User: A phenylalanine on one helix of my target, a Cupriavidus recombinase, is ringed by binder side chains. How does the starting minibinder sit around it?
Target: MPATHHPRATHNLAFYLSVIRLLIDGVRAGLTHAKLATLLNSSQLPSPSGSSWTSTSVKLALHKCKHPDERPSKIYQAICRLVFVGMLSREDGQVLTTRKGFGDIL
Starting minibinder: MKKLTEEEAYKLFEKFVERMKKHDPGFEKKEPEVRKLFRKLLEKNPNLTAFEVKDLFFEDFIEVFGYKGLKSLFDLLNQ

Modelled complex:
């Protein structure tokens, strides 16, 4: 790990924050996956792979946030990092990542 | 952004350790390694802001402990 923060590293975290905030806002507003894809694309925020968002890729991204496995998505990892460093609140991160049964919400 | 003294950086770290020990009973076995990791981080990177300390520690912690470490950190943050 380099000793100093690189401008590119900071830029990548800002990109993920922008995507994650729109995903959170869209989920809270009850947007369909298609509308959320349109919102992300119209905001000029491509997927991490560089492609435009589709209803399917939004659905997959949200699913991967709720069901991380041994190879977690970049968006899931970014949520964890953003919450850890204080750029995203725990409550906001939980909008996308809570997969526990509904009895664990309390 | 204010640079932390070594004492201030360790205050943040001790809070993290306290919370992890409470959250993850298995953390006690890993604590010496985690403390060594943090000490090396501060030795290599003097005068970091709080954001930089957390960001670099996150990177180093995940590099050493992998997904299991990521999950443990995230579960802690979601308590």
């Amino acid at each position: 790990m380099p000793a100093t923060h690189h401008p590119r590293a900071t830029h990548n975290l800002a990109f993920y924050l922008s995507v994650i905030r729109l995903l959170i806002d869209g989920v809270r507003a009850g947007l369909t996956h298609a509308k959320l894809a349109t919102l992300l694309n119209s905001s000029q925020l491509p997927s991490p792979s560089g492609s435009s968002w589709t209803s399917t890729s939004v659905k997959l991204a949200l699913h991967k946030c709720k069901h991380p496995d041994e190879r977690p998505s970049k968006i899931y990892q970014a949520i964890c990092r953003l919450v850890f460093v204080g750029m995203l609140s725990r409550e906001d991160g939980q909008v996308l990542t809570t997969r526990k049964g509904f009895g664990d919400i309390l | 952004m204010k640079k932390l003294t070594e004492e201030e950086a360790y205050k943040l770290f001790e809070k993290f350790v306290e919370r992890m020990k409470k959250h993850d009973p298995g953390f006690e076995k890993k604590e010496p390694e985690v403390r060594k990791l943090f000490r090396k981080l501060l030795e290599k990177n003097p005068n970091l802001t709080a954001f930089e300390v957390k960001d670099l520690f996150f990177e180093d912690f995940i590099e050493v402990f992998g997904y299991k470490g990521l999950k443990s950190l995230f579960d802690l943050l979601n308590q």

Model: That is target Phe84, surrounded by binder Phe16, Lys54, Phe57, Phe58 and Leu77. Nearby, binder Asp55 and Glu59 form salt bridges with target Arg81. None of these binders has been made or tested, so all structures and binding effects are predictions. Each mutant is compared with the template, the best design up to that point.

User: Binder Leu73, in helix 4, only grazes target Phe84. Which way does Leu73Ile move binding?

Model: Upward: predicted binding improves. Ile73 rests against Phe84, probably because branching nearer the backbone puts its bulk closer to the ring. This mutant becomes the template.

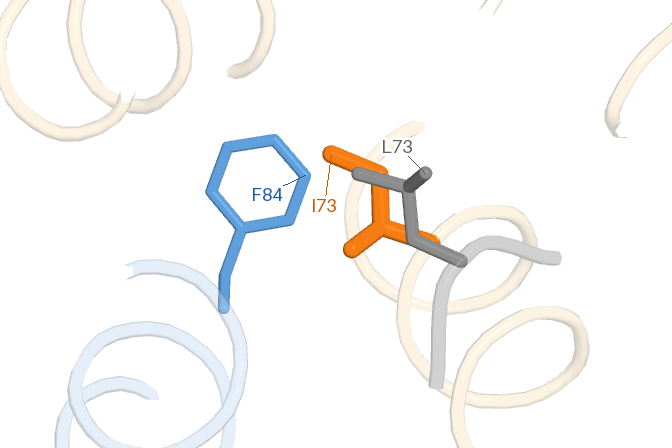
Leu73Ile beside target Phe84, with the old side chain gray, the new one orange and target residues blue. Only one of the repeated predictions is pictured each time, with dashes for its possible hydrogen bonds; the text goes by what most predictions agree on, which may be fewer bonds.

User: Phe58, in helix 3, lies against target Cys80, Arg81 and Phe84. What is the consequence of Phe58Gln?

Model: Sharply reduced binding is predicted, with no reliable placement on the target. A polar amide is presumably a poor replacement for a broad nonpolar ring.

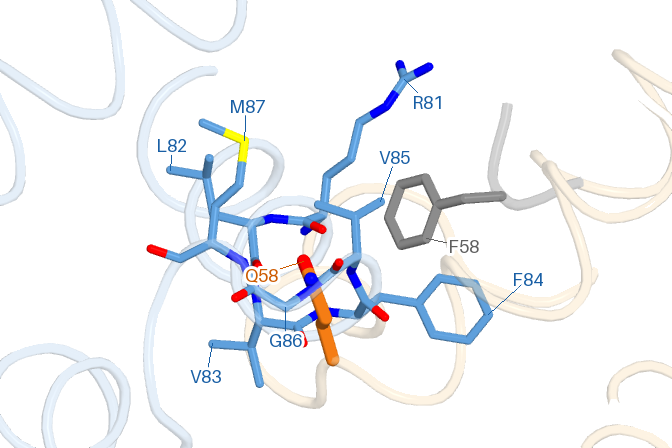
Phe58Gln overlaid on the template pose, with target Arg81 through Met87.

User: Glu59 pairs with target Arg81, and Leu77 touches target Val83. Does combining Glu59Ser and Leu77Trp hurt?

Model: Yes, predicted binding suffers badly, and the docking becomes uncertain. Serine gives up the charge and tryptophan may crowd the surface, but their effects can't be separated.

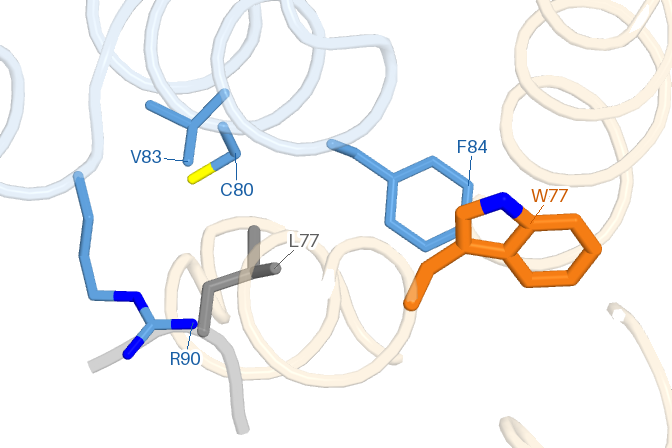
Leu77Trp overlaid on the template pose, with target Cys80, Val83, Phe84 and Arg90.

User: Lys54 runs along target Phe84 and Val85. Is Lys54Arg a downgrade?

Model: Yes, a large predicted downgrade, leaving no dependable pose. The charge is unchanged, so perhaps arginine's wide tip fits poorly where lysine's slender chain lies.

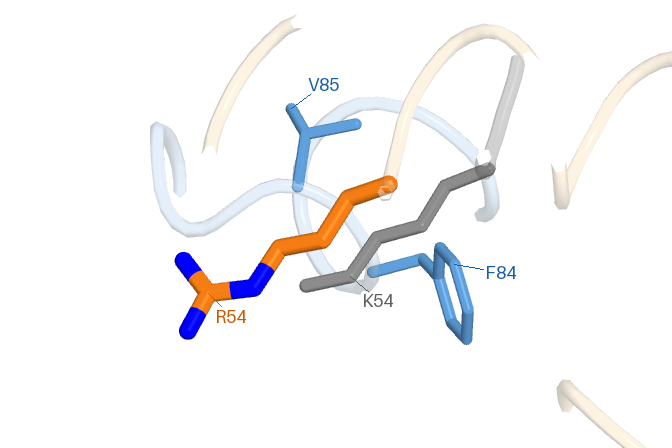
Lys54Arg with target Phe84 and Val85.

User: Could Glu59Asp with Gly69Ala give a tighter hold? Glu59 has its bridge to target Arg81, while Gly69 has no lasting target contact.

Model: No, a much looser hold is expected, with no convincing arrangement of the complex. A shorter acid or an added methyl in helix 4 could be responsible, and this pair doesn't tell us which.

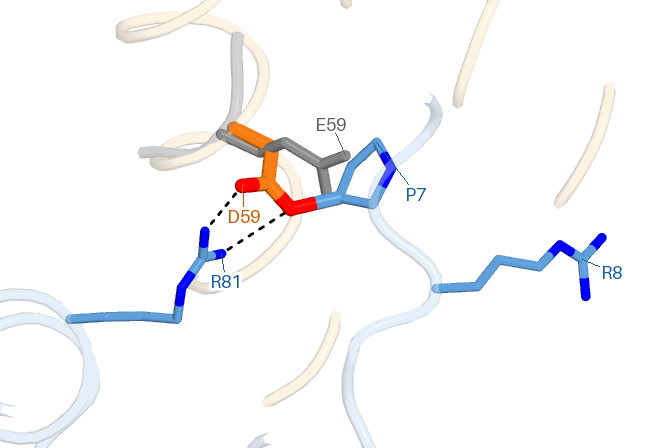
Glu59Asp with target Pro7, Arg8 and Arg81.

User: Phe74, in helix 4, touches target Cys80 and Thr97. What's the likely effect of Phe74Trp?

Model: Likely a large gain in binding. Trp74 keeps both contacts and also reaches target Val83 and Gly93. The larger ring appears to fill a hollow that phenylalanine only partly covers. The template now carries Ile73 and Trp74.

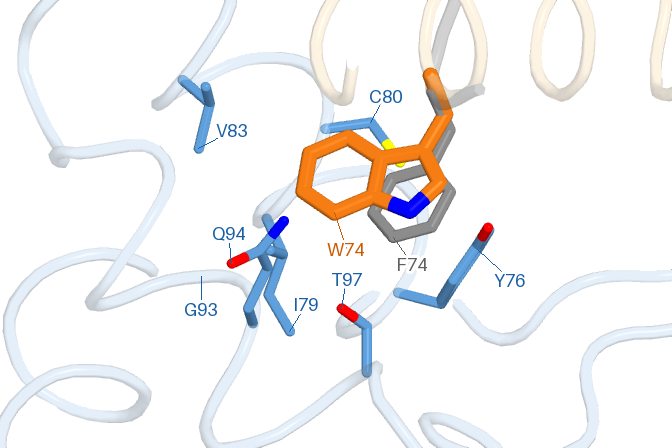
Phe74Trp among target Tyr76, Ile79, Cys80, Val83, Gly93, Gln94 and Thr97.

User: Phe57 leans on target Phe84. In which direction does Phe57Met take binding?

Model: Downward: predicted binding deteriorates greatly. Met57 still touches Phe84, so the contacts alone don't explain it. A rigid ring may pair better with Phe84 or better support the binder's core.

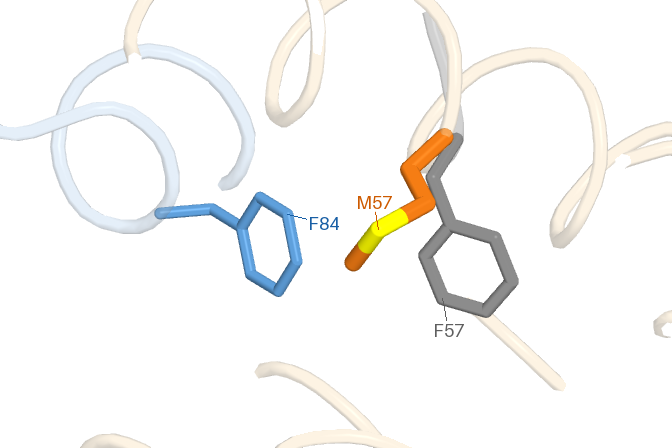
Phe57Met beside target Phe84.

User: Tyr67 covers target loop residues Pro68, Asp69, Glu70 and Pro72. How would you sum up Tyr67Asp?

Model: Greatly reduced binding in the model. Asp67 merely brushes target Glu70 and Arg71, although binder Trp74 picks up target Tyr76. Losing the ring's coverage and bringing a negative charge near an acidic loop are plausible costs.

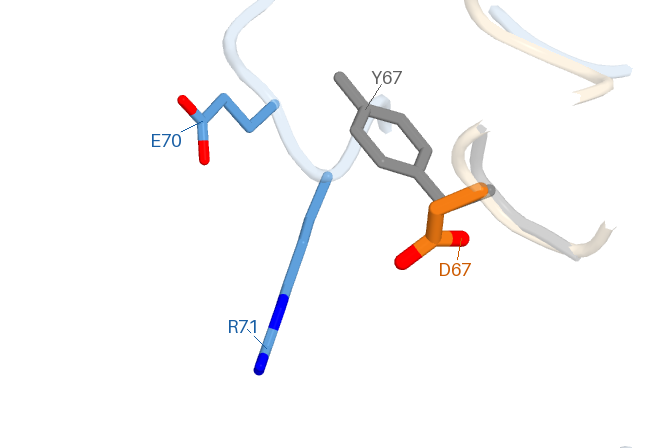
Tyr67Asp with target Glu70 and Arg71, the template overlaid on the mutant's pose.

User: Leu77 sits against target Val83 and Phe84. Before I order Leu77Ile, does it hurt?

Model: Yes, predicted binding suffers heavily, with no trustworthy pose. The two residues are the same size and both nonpolar, which suggests that leucine's shape matters here.

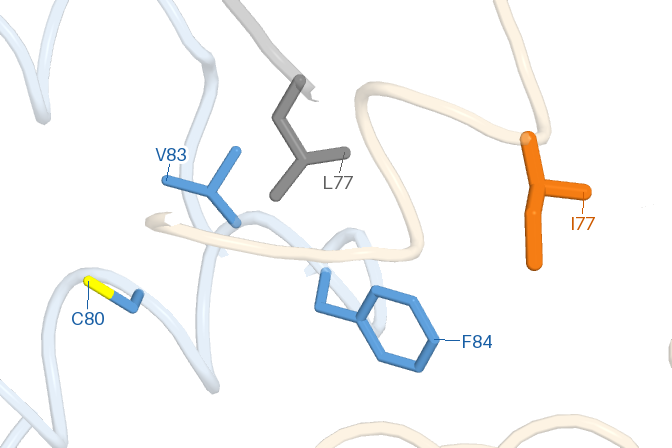
Leu77Ile overlaid on the template pose, with target Cys80, Val83 and Phe84.

User: Binder Met1 and Leu48 are loop residues without steady target contact. Is Met1Ser plus Leu48Phe a downgrade?

Model: Yes, a severe predicted downgrade, and the binder's position becomes unclear. Interface contacts offer no explanation. The binder's own fold may be disturbed, but neither substitution can be singled out.

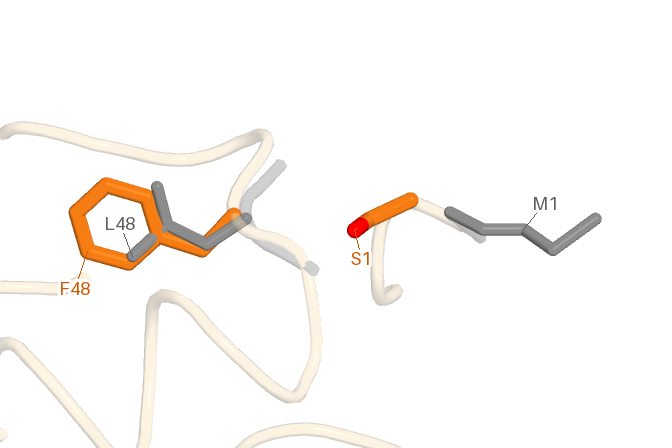
Leu48Phe and Met1Ser overlaid on the template pose, with no target residue close enough to draw.

User: Could Glu59Asp by itself, shortening the partner of target Arg81, tighten the hold?

Model: No, the predicted hold is far looser, and no clear pose emerges. This substitution is damaging even without Gly69Ala. Glutamate's extra carbon may let it meet Arg81 more comfortably, and glutamate also suits helices better.

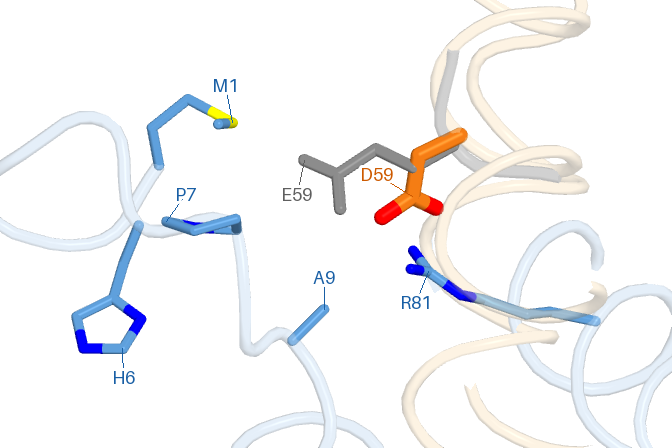
Glu59Asp overlaid on the template pose, with target Met1, His6, Pro7, Ala9 and Arg81.

User: Leu70 nestles among target Pro72, Tyr76, Gln77 and Cys80. What should I expect from Leu70Ile?

Model: Likely a large loss in binding, with the docking left unresolved. Leucine branches farther from the backbone, which may be what lets it fit between those residues.

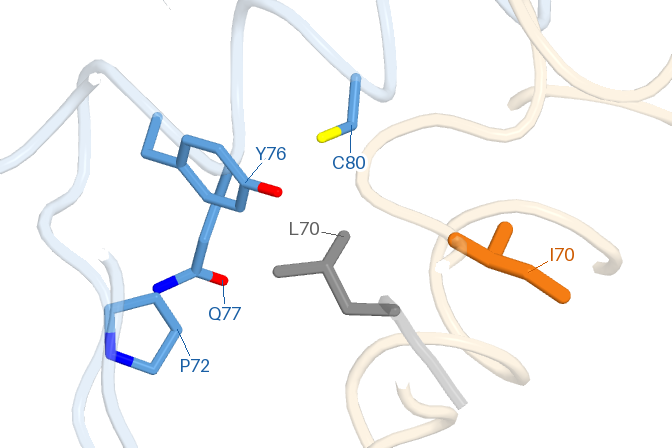
Leu70Ile overlaid on the template pose, with target Pro72, Tyr76, Gln77 and Cys80.

User: Leu56 has no steady target contact, while Leu77 meets target Val83 and Phe84. Which way do Leu56Trp and Leu77Glu together send binding?

Model: Steeply downward in the prediction, without a credible pose. Putting a charge against that nonpolar patch is a plausible cause, though the bulky tryptophan could contribute.

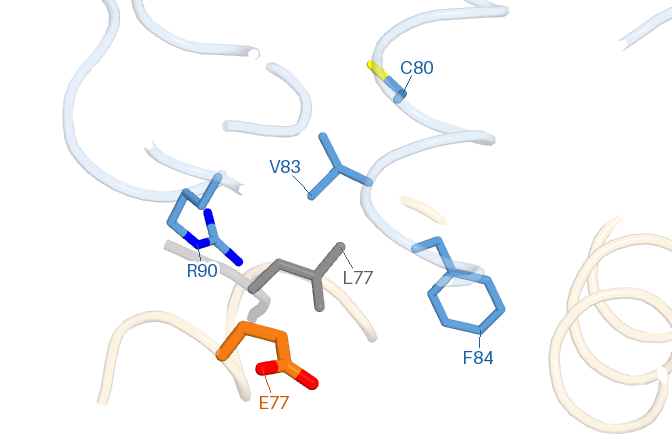
Leu77Glu with target Cys80, Val83, Phe84 and Arg90.

User: Glu59 pairs with target Arg81, and Trp74 spans target Cys80, Val83, Gly93 and Thr97. What follows from Glu59Asp with Trp74Phe?

Model: Much reduced predicted binding. Phe74 touches target Tyr76, Cys80 and Thr97 but misses Val83 and Gly93, and binder Tyr67 loses target Pro68. Asp59 does bridge to Arg81 here, so its drawback isn't simply a failure to reach. The separate comparisons at 59 and 74 suggest that both substitutions cost something.

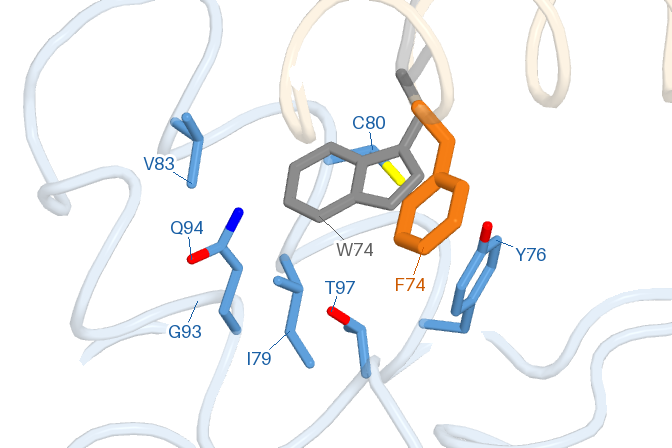
Trp74Phe among target Tyr76, Ile79, Cys80, Val83, Gly93, Gln94 and Thr97.

User: Tyr67 lies over the target loop from Pro68 to Pro72, and Lys71 has no steady contact. Does Tyr67Asp with Lys71His hurt?

Model: No, it is predicted to help. Asp67 retains only target Pro72, but His71 contacts target Pro68, Tyr76 and Asp104 and hydrogen-bonds to Tyr76. The pose shifts: binder Lys30 meets target Leu106, binder Asn45 hydrogen-bonds to target His6, and binder Leu56 touches target Arg8.

Since Tyr67Asp alone does badly on the same template, histidine makes the difference, perhaps because its ring can both pack and hydrogen-bond. Whether it needs Asp67 is unknown. Both substitutions join the template.

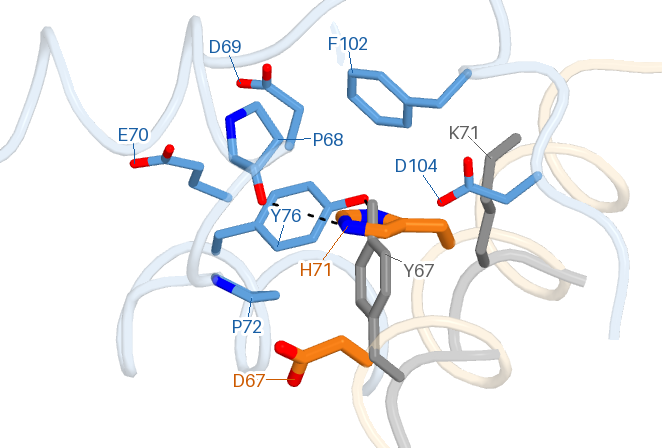
Lys71His and Tyr67Asp with target Pro68, Asp69, Glu70, Pro72, Tyr76, Phe102 and Asp104.

User: Asp75 now touches target Gly101 and hydrogen-bonds to the backbone of Phe102 and Gly103. Is Asp75Lys a downgrade?

Model: Yes, a predicted downgrade. Lys75 finds no steady partner and the pose moves, separating binder Lys30 from target Leu106, and binder Asn45 and Leu56 from target His6. Aspartate can accept hydrogen bonds from backbone amides and lysine's side chain cannot, which probably releases the target's tail.

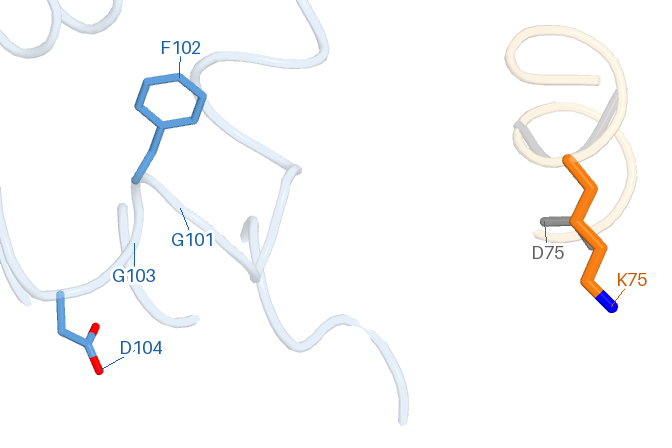
Asp75Lys with target Gly101, Phe102, Gly103 and Asp104.

User: Phe65 contacts target Leu106, and Leu77 contacts target Val83 and Phe84. Could Phe65Lys with Leu77Glu hold tighter?

Model: No, the modelled hold is much looser, with no well-defined pose. Each substitution replaces a nonpolar contact with a charge, so either or both could be at fault.

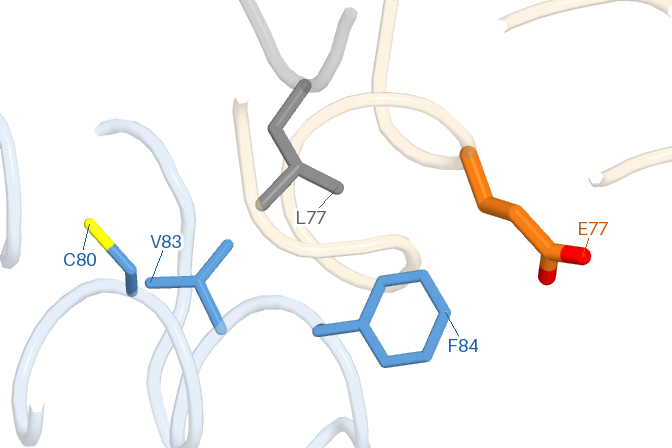
Leu77Glu overlaid on the template pose, with target Cys80, Val83 and Phe84.

User: Glu18, in helix 1, makes no lasting target contact. What is Glu18Lys likely to do?

Model: Likely no real change in binding. Lys18 also stays clear of the target, which presumably makes the charge reversal harmless. The template keeps Glu18.

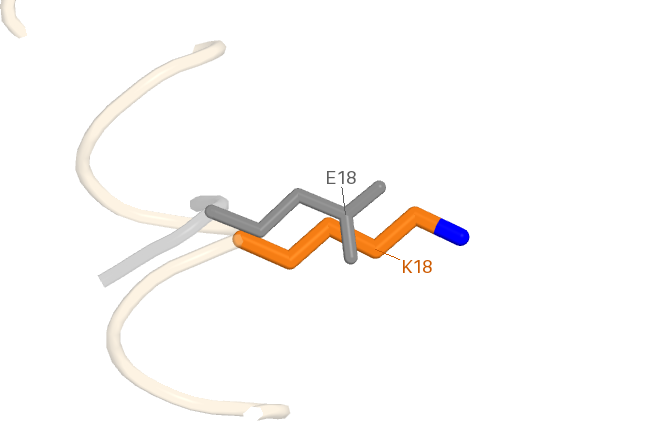
Glu18Lys, with no target residue close enough to draw.

User: Which design comes out best overall?

Model: The one carrying Tyr67Asp, Lys71His, Leu73Ile and Phe74Trp. It is predicted to bind far better than the start, with a confidently modelled interface.
Final minibinder: MKKLTEEEAYKLFEKFVERMKKHDPGFEKKEPEVRKLFRKLLEKNPNLTAFEVKDLFFEDFIEVFGDKGLHSIWDLLNQ

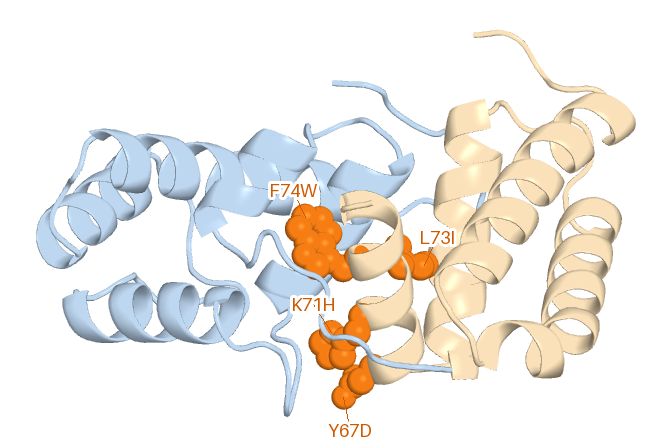
The whole final complex, with the target pale blue, the binder pale orange and side chains that differ from the start as orange spheres.

User: What does this target want from a binder?

Model: The predictions favor closely fitted nonpolar side chains along the target helix from Tyr76 to Val85. Around target Phe84, that means binder Phe57, Phe58, Ile73 and Leu77, plus the slender chain of Lys54. Binder Leu70 suits the space by target Pro72 and Gln77, and the large ring of Trp74 suits the surface from target Cys80 to Thr97.

At the edges, they favor specific polar partners: binder Glu59 beside Asp55 for target Arg81, His71 for target Tyr76, and Asp75 for the backbone of the target's tail.

They argue against glutamine at binder position 58, a smaller ring at 74, lysine at 75, and Asp67 without His71. Charges at 65 and 77 look risky, though they appear only in paired substitutions. Even conservative swaps need care: Lys54Arg, Phe57Met, Glu59Asp, Leu70Ile and Leu77Ile each greatly weaken predicted binding, so side-chain shape seems to matter as much as chemical class.